The target is a PqqD family protein from Bacillaceae.

Target sequence: MLLNEELARDCFYQVNKENTCKELNSQMYIWNQQNNTYYKIGEIGTVIWEYCKYPISEQQIVAMLMEDYEVSKEECEQQVEYFLAELLADNLLVKVDLKGCLE

Starting minibinder sequence: QRPPRRVTRRTRVVVIPANGTFTYRIRVPFNGDVRISERRAGGRRIFTITETTTSVSFSPRRSRLQ

In silico complex, binder last:
């Protein structure tokens, strides 16, 4: 249900710029001082993180990954959905209202 | 809550004295991640380490390997 609402509303995500981050050897390292947690994200997650430096939708992330990688659409969607949900839960991503950006 | 069928998530807790240190070797597959959080309580440092991995293949397309 929530996923259908996101698709219907053109839901977009962007990295939460309040966290400290650094990329090293194709992996992303993130410090979230609010929850005192350190994250090390692998290569695919780092690619997704880079896409999210600007507002982007789940559909766009899946499309971009499938351009560069051999992966089924269904598996890619499941992996991306889970990864984004985890980042949102830890305030590493935020939801963005793109309608506001167009004004 | 429950990860997709090809995602594995493992969590362990490490507790050491307040002035102690430990070393954790992070072994993250290219499409996984590690989360390490620290909490201090009762004169102890409590680390929760969560590793997430996937068996889903993201093979670079051949034209991308050039």
């Amino acid at each position: 249900m929530l996923l259908n609402e996101e698709l219907a509303r053109d839901c977009f995500y962007q990295v939460n710029k309040e966290n400290t981050c650094k990329e090293l050897n194709s992996q992303m390292y993130i410090w979230n001082q609010q929850n005192n947690t350190y994250y090390k994200i692998g290569e695919i997650g780092t690619v997704i993180w880079e896409y999210c430096k600007y507002p982007i939708s789940e559909q766009q992330i899946v499309a971009m990954l499938m351009e560069d990688y051999e992966v089924s659409k269904e598996e890619c969607e499941q992996q991306v959905e889970y990864f984004l949900a985890e980042l949102l839960a830890d305030n590493l991503l935020v939801k963005v209202d793109l309608k506001g950006c167009l004004e | 809550q429950r990860p997709p069928r090809r995602v594995t998530r493992r969590t362990r807790v490490v507790v050491i004295p307040a002035n102690g240190t430990f070393t954790y070797r992070i072994r993250v597959p290219f499409n996984g991640d590690v989360r390490i959080s620290e909490r201090r309580a009762g004169g102890r440092r409590i680390f929760t380490i969560t590793e997430t991995t996937t068996s889903v293949s993201f093979s670079p397309r051949r034209s991308r390997l050039q």

All structures and binding outcomes here are computed, and none has been measured in an experiment.

Problem: True or false: relative to the starting design, S59F is predicted to favor binding.

Solution: False; predicted binding is about the same. The binder's Ser59 sits in a loop and makes a backbone-to-backbone hydrogen bond with target Glu70, and Phe59 does likewise. That bond does not use the side chain, which may explain why such different residues perform alike. The starting design stays.

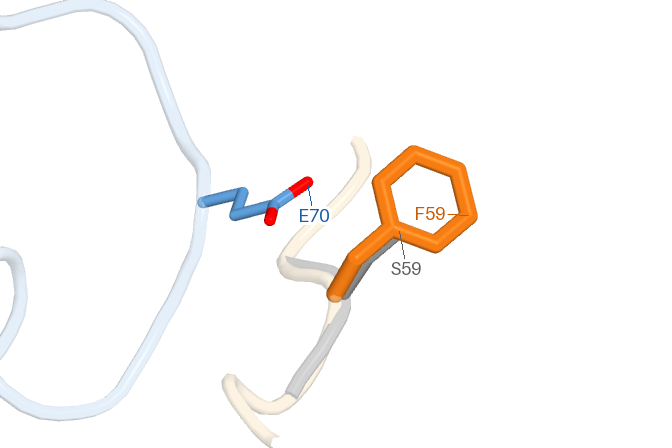
S59F beside target Glu70, with the old side chain in gray, the new one in orange and the target in blue. These views use one predicted model apiece and draw its polar contacts as dashes; the description keeps to bonds found in a majority of the models.

Problem: Where does the R61L/R64L variant land relative to the best design so far?

Solution: Far below it in predicted binding, so both loop arginines stay. Binder Arg61 hydrogen-bonds to the backbone of target Met66, Asp68 and Tyr69, while binder Arg64 forms a salt bridge with that same Asp68. The double mutant cannot be placed reliably on the target. Removing two positive charges beside an acidic patch may be costly, but this round cannot assign the loss to either mutation.

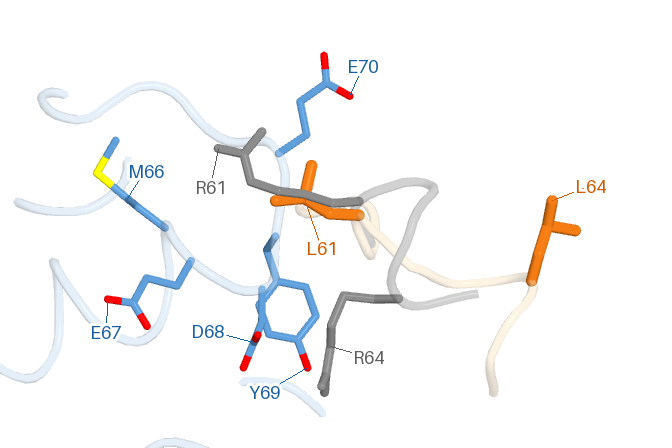
R61L/R64L beside the target stretch from Met66 to Glu70.

Problem: Say P29K/I36F goes into the binder. Gain, loss, or no real change in binding?

Solution: A large predicted loss, and the pair is dropped. The binder's loop residue Pro29 only grazes target Gly42, while Ile36, in the binder's second strand, pairs its backbone with target Tyr38. The variant has no dependable bound structure to inspect. Losing proline's rigidity or crowding the strand with an aromatic ring could each be responsible.

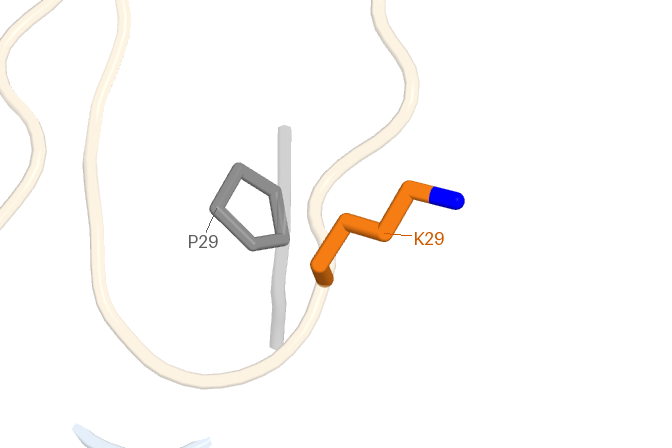
P29K, with no target residue near enough to be drawn.

Problem: Tell me whether the R9N/V28Y variant gains or loses affinity for the target.

Solution: It is predicted to lose a great deal, and is set aside. Arg9, in the binder's first strand, hydrogen-bonds to Tyr82 and forms a salt bridge with Glu86 on a target helix. The binder's loop residue Val28 rests against target Lys40. Asparagine is shorter than arginine and uncharged, and tyrosine is much bulkier than valine. Either could hurt, but the variant's placement is too uncertain to tell.

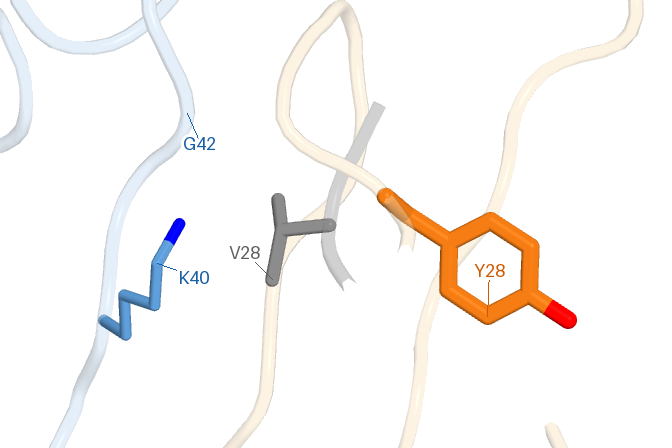
V28Y with target Lys40 and Gly42.

Problem: How would you rate R5L as a modification to the binder?

Solution: Beneficial, most likely: predicted binding improves, and R5L is carried forward. The binder's loop residue Arg5 has no lasting contact with the target, whereas Leu5 lies against Gln78 and Tyr82 on the target helix. Binder Pro3 and Pro4 give up their packing in that area, while binder Thr54 gains contact with target Tyr82 and binder Ile26 gains a backbone hydrogen bond to target Lys40. Leucine plausibly makes a better nonpolar cover for the tyrosine ring.

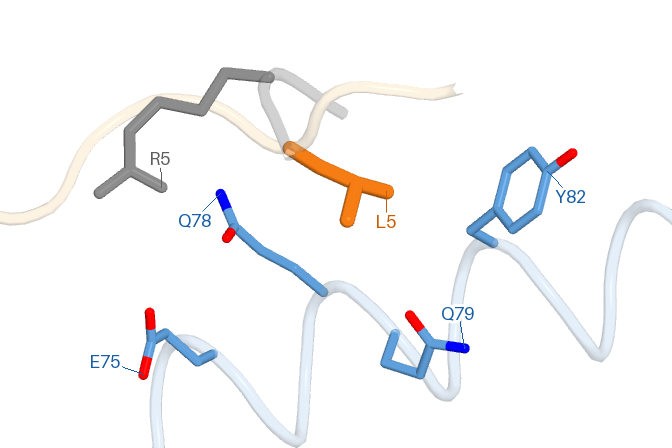
R5L with target Glu75, Gln78, Gln79 and Tyr82.

Problem: Does R9P/R61K favor binding or disfavor it?

Solution: It disfavors binding in the prediction, so neither mutation is kept. Binder Pro9 loses the arginine's links to target Tyr82 and Glu86. Binder Lys61 preserves most of the old contacts, missing only the hydrogen bond to the backbone of target Tyr69. Proline also suits strands poorly, so R9P is the likelier cause, although it is not tested alone.

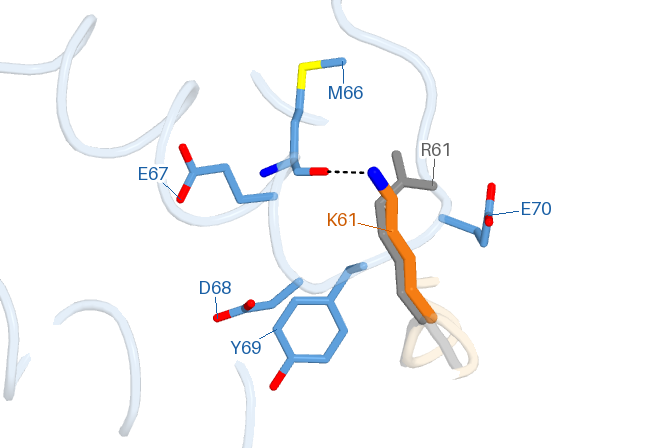
R61K with target Met66, Glu67, Asp68, Tyr69 and Glu70.

Problem: True or false: relative to the best design so far, F30P/S59R would favor binding.

Solution: True, by a large predicted margin, and both loop mutations are carried forward. Binder Pro30 keeps the backbone hydrogen bonds with target Glu43 and Ile44, yet sheds phenylalanine's packing against them and target Tyr69. Binder Arg59 keeps the backbone bond with target Glu70, and binder Thr52 newly touches target Tyr82. These contacts do not readily explain so large a gain. Proline may stiffen the loop in a useful shape, and arginine may complement the acidic surface nearby, but their contributions cannot be separated.

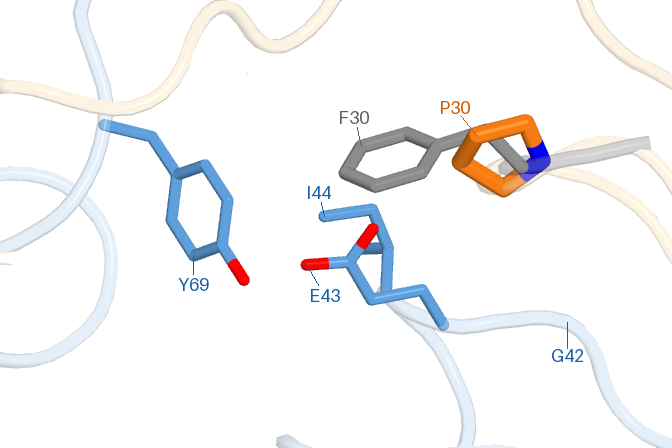
F30P with target Gly42, Glu43, Ile44 and Tyr69.

Problem: Where does the I26R variant land relative to the best design so far?

Solution: On par in predicted binding, so it is not adopted in this round. The binder's loop residue Ile26 has a backbone hydrogen bond to target Lys40, while Arg26 finds no stable partner. Binder Val28 also loses its bond to target Gln27. Binder Phe22 and Tyr24, however, gain backbone hydrogen bonds to target Asn25 and Gln27, respectively, so the losses and gains may cancel.

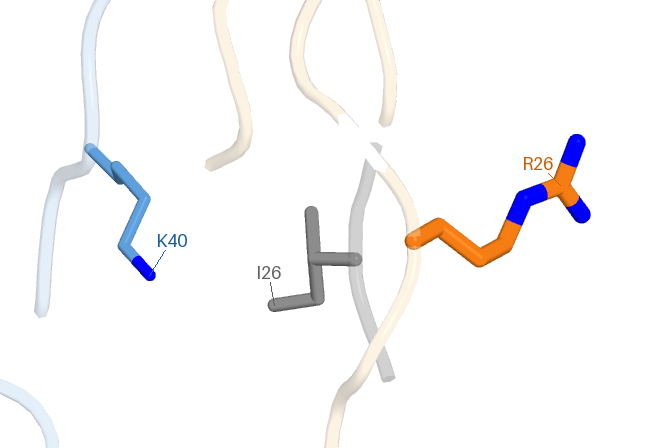
I26R with target Lys40.

Problem: Say the binder carries R9K/G32Q. Gain, loss, or no real change in binding?

Solution: A predicted loss, and the pair is discarded. Binder Lys9 retains the interactions with target Tyr82 and Glu86. The binder's Gly32, just before its second strand, pairs its backbone with target Gly42, but Gln32 bonds to target Lys40 instead. Its neighbors rearrange: binder Ile26 and Val28 lose contact with that lysine, while binder Val34 comes to pack against it. This suggests that a side chain at position 32 disturbs the loop, though R9K may contribute.

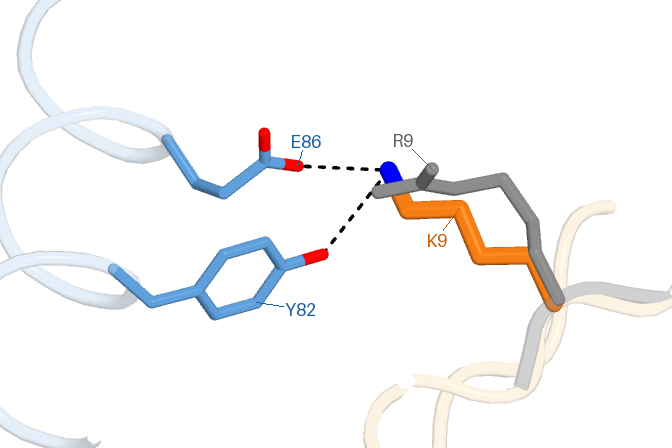
R9K with target Tyr82 and Glu86.

Problem: Tell me whether the R59Q/R64K variant gains or loses affinity.

Solution: Neither; expected affinity is essentially unchanged, and the best design so far stands. Binder Gln59 holds the same backbone bond with target Glu70 as Arg59. Binder Lys64 leans on target Asp68, which Arg64 hardly reaches in this design, and binder Pro3 loses a hydrogen bond to target Gln78. A positive charge at binder position 59 appears dispensable here.

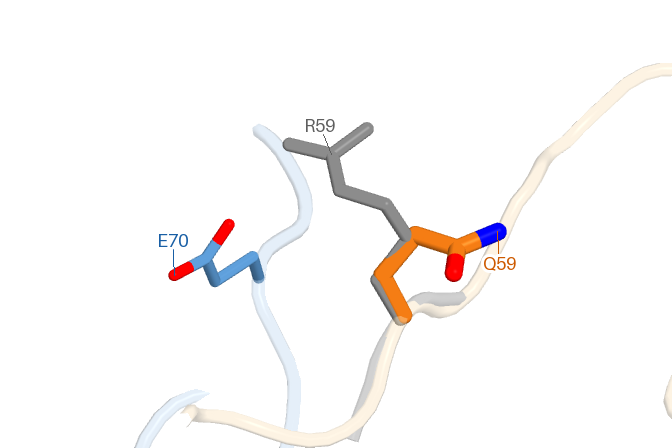
R59Q with target Glu70.

Problem: How would you rate I26R/D33I as a modification to the binder?

Solution: Most likely beneficial: modeled binding improves, and both are carried forward. In the binder's second strand, Asp33 touches target Ile41, whereas Ile33 settles against target Phe83 and Glu86. Binder Arg26 keeps the backbone bond to target Lys40. Binder Tyr24, Val28 and Asn31 add packing, though binder Arg9 loses its hydrogen bond to target Tyr82.

Since I26R alone makes little difference on the same design, D33I probably drives the gain, perhaps with help from its partner. A nonpolar side chain should suit a site between an aromatic ring and a glutamate better than another negative charge does.

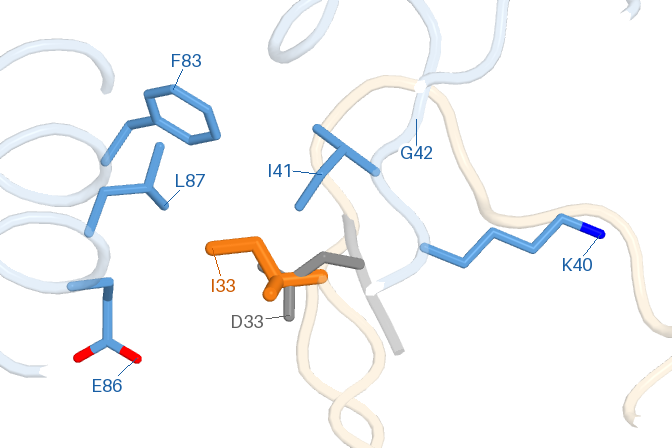
D33I with target Lys40, Ile41, Gly42, Phe83, Glu86 and Leu87.

Problem: Does F58Y/R61L favor binding or disfavor it?

Solution: Neither, it seems from the prediction, and the pair is not kept. Like Phe58, the binder's loop residue Tyr58 nestles among target Ile44, Leu65, Tyr69, Val71, Cys76 and Gln79. It adds a hydrogen bond to that glutamine as binder Thr54 loses its own, possibly an even trade. Binder Leu61 lacks arginine's side-chain hydrogen bonds but retains its packing and the backbone bond with target Asp68. Arginine at binder position 61 is therefore replaceable in this setting, where Arg59 and Arg64 are present.

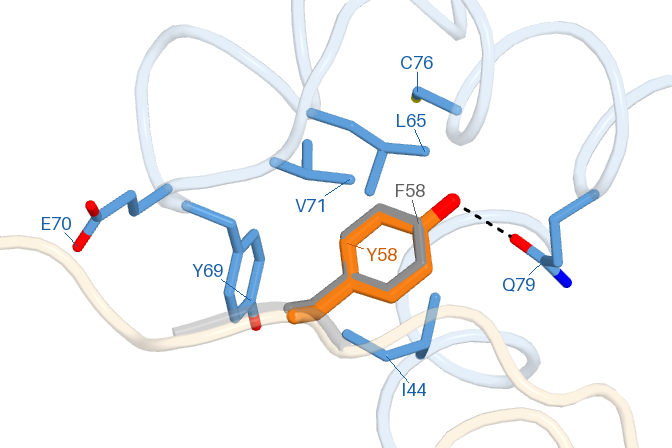
F58Y among target Ile44, Leu65, Tyr69, Val71, Cys76 and Gln79.

Problem: True or false: relative to the best design so far, P3Q/R35A would favor binding.

Solution: False; computed binding hardly moves, and the design stays as it is. The binder's loop residue Pro3 has a backbone hydrogen bond to target Gln78, which Gln3 merely brushes. In the binder's second strand, Ala35 still touches target Tyr39 but loses arginine's salt bridges with target Glu86 and Asp90. The contacts do not explain this tolerance, though salt bridges exposed to water often contribute little.

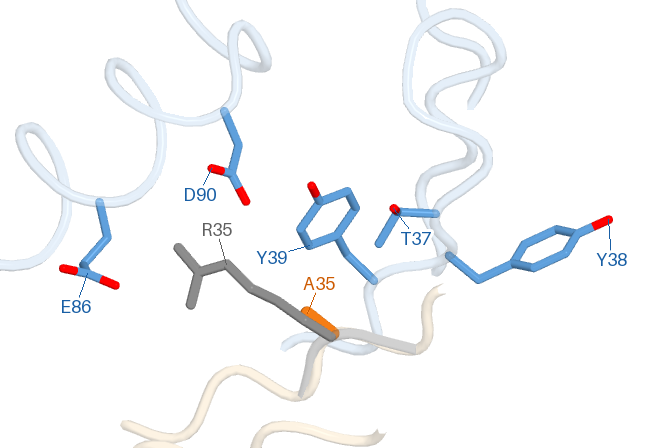
R35A with target Thr37, Tyr38, Tyr39, Glu86 and Asp90.

Problem: Where does the V56A/S57P variant land relative to the best design so far?

Solution: About level in predicted binding, so it is not retained. In this binder loop, Val56 contacts target Glu75 and Gln79, while the smaller Ala56 reaches only the glutamine. Binder Ser57 skims target Glu70 and Val71, but Pro57 picks up the contact with target Glu75. One position seems to compensate for the other.

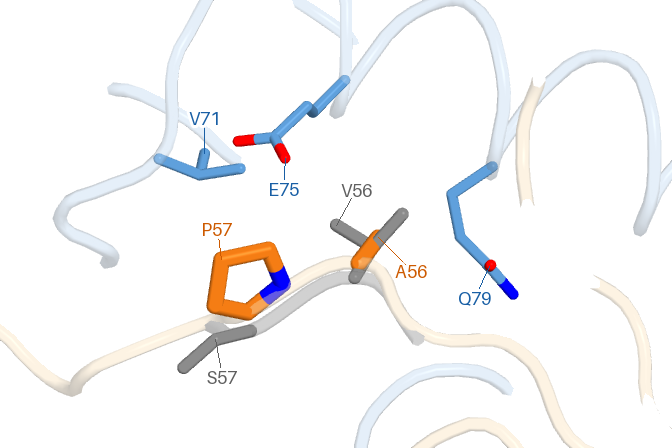
V56A/S57P with target Val71, Glu75 and Gln79.

Problem: Say R27T/S37T is introduced into the binder. Gain, loss, or no real change?

Solution: No real change is predicted, and neither mutation is kept. The binder's loop residue Arg27 hydrogen-bonds to the backbone of target Asn25, lies against target Gln27 and forms a salt bridge with target Glu43. Threonine keeps only a faint touch on the glutamine, so those interactions appear to add little. At position 37 of the binder's second strand, serine and threonine both offer a hydroxyl, and both hydrogen-bond to the target's Thr37.

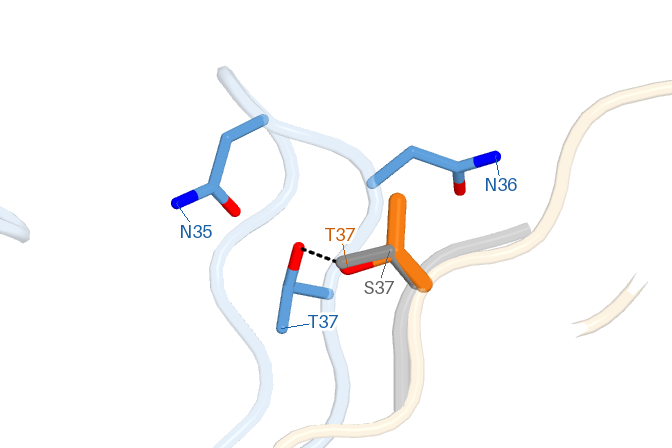
S37T on the binder with target Asn35, Asn36 and Thr37.

Problem: Tell me whether the N31Q/G32L variant gains or loses affinity.

Solution: It loses predicted affinity and is dropped. The binder's loop residue Asn31 rests on target Gln79, which Gln31 scarcely meets. Binder Leu32 keeps glycine's backbone bond with target Gly42. Some contacts appear elsewhere, but binder Val28 loses target Ile41 and binder Phe58 loses target Leu65. Both variants that replace Gly32 fare worse, suggesting that its small size or flexibility matters, although each carries a second mutation.

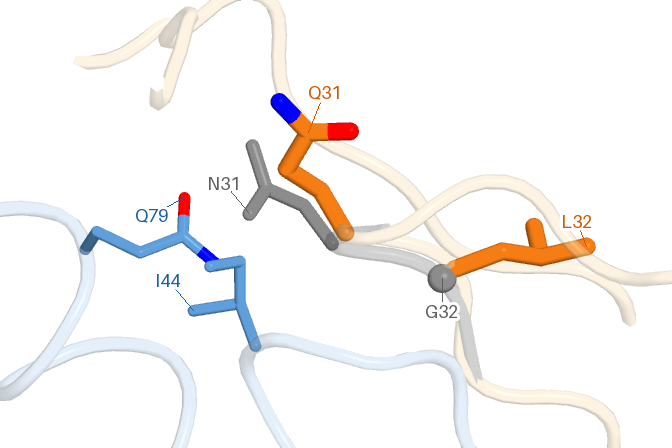
N31Q/G32L with target Ile44 and Gln79.

The best design overall carries R5L/I26R/F30P/D33I/S59R. Its modeled interface is confident, and its predicted binding is far better than that of the start.

Final sequence: QRPPLRVTRRTRVVVIPANGTFTYRRRVPPNGIVRISERRAGGRRIFTITETTTSVSFRPRRSRLQ

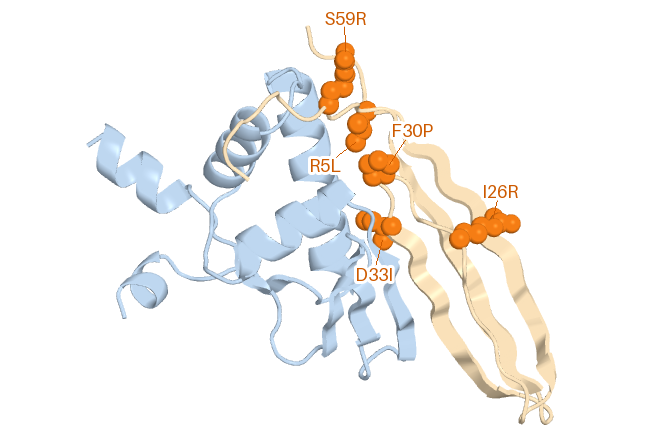
The final complex, with the target in pale blue, the binder in pale orange and the side chains that differ from the start as orange spheres.

What, then, does this target want from a binder? The predictions favor backbone pairing, with binder Gly32, Val34, Ile36 and Glu38 running along target Gly42, Lys40, Tyr38 and Asn36. In the binder loop leading into that strand, they favor glycine at 32 and proline at 30, though the proline's gain is seen only together with S59R.

Around this pairing, they favor nonpolar binder side chains: leucine at 5 against target Gln78 and Tyr82, isoleucine at 33 against target Phe83, and an aromatic ring at 58 in the pocket around target Ile44, Tyr69 and Val71. A positive residue at binder position 9 appears to suit target Glu86. Binder positions 59 and 61 hold target Glu70 and Asp68 through the backbone and accept other side chains in some settings, as do binder positions 27, 35, 56 and 57.

The predictions argue against replacing binder Gly32, removing the charge at 9, turning both Arg61 and Arg64 into leucine, or introducing P29K/I36F. Each of these warnings rests on paired mutations, so the share of any single position remains an inference.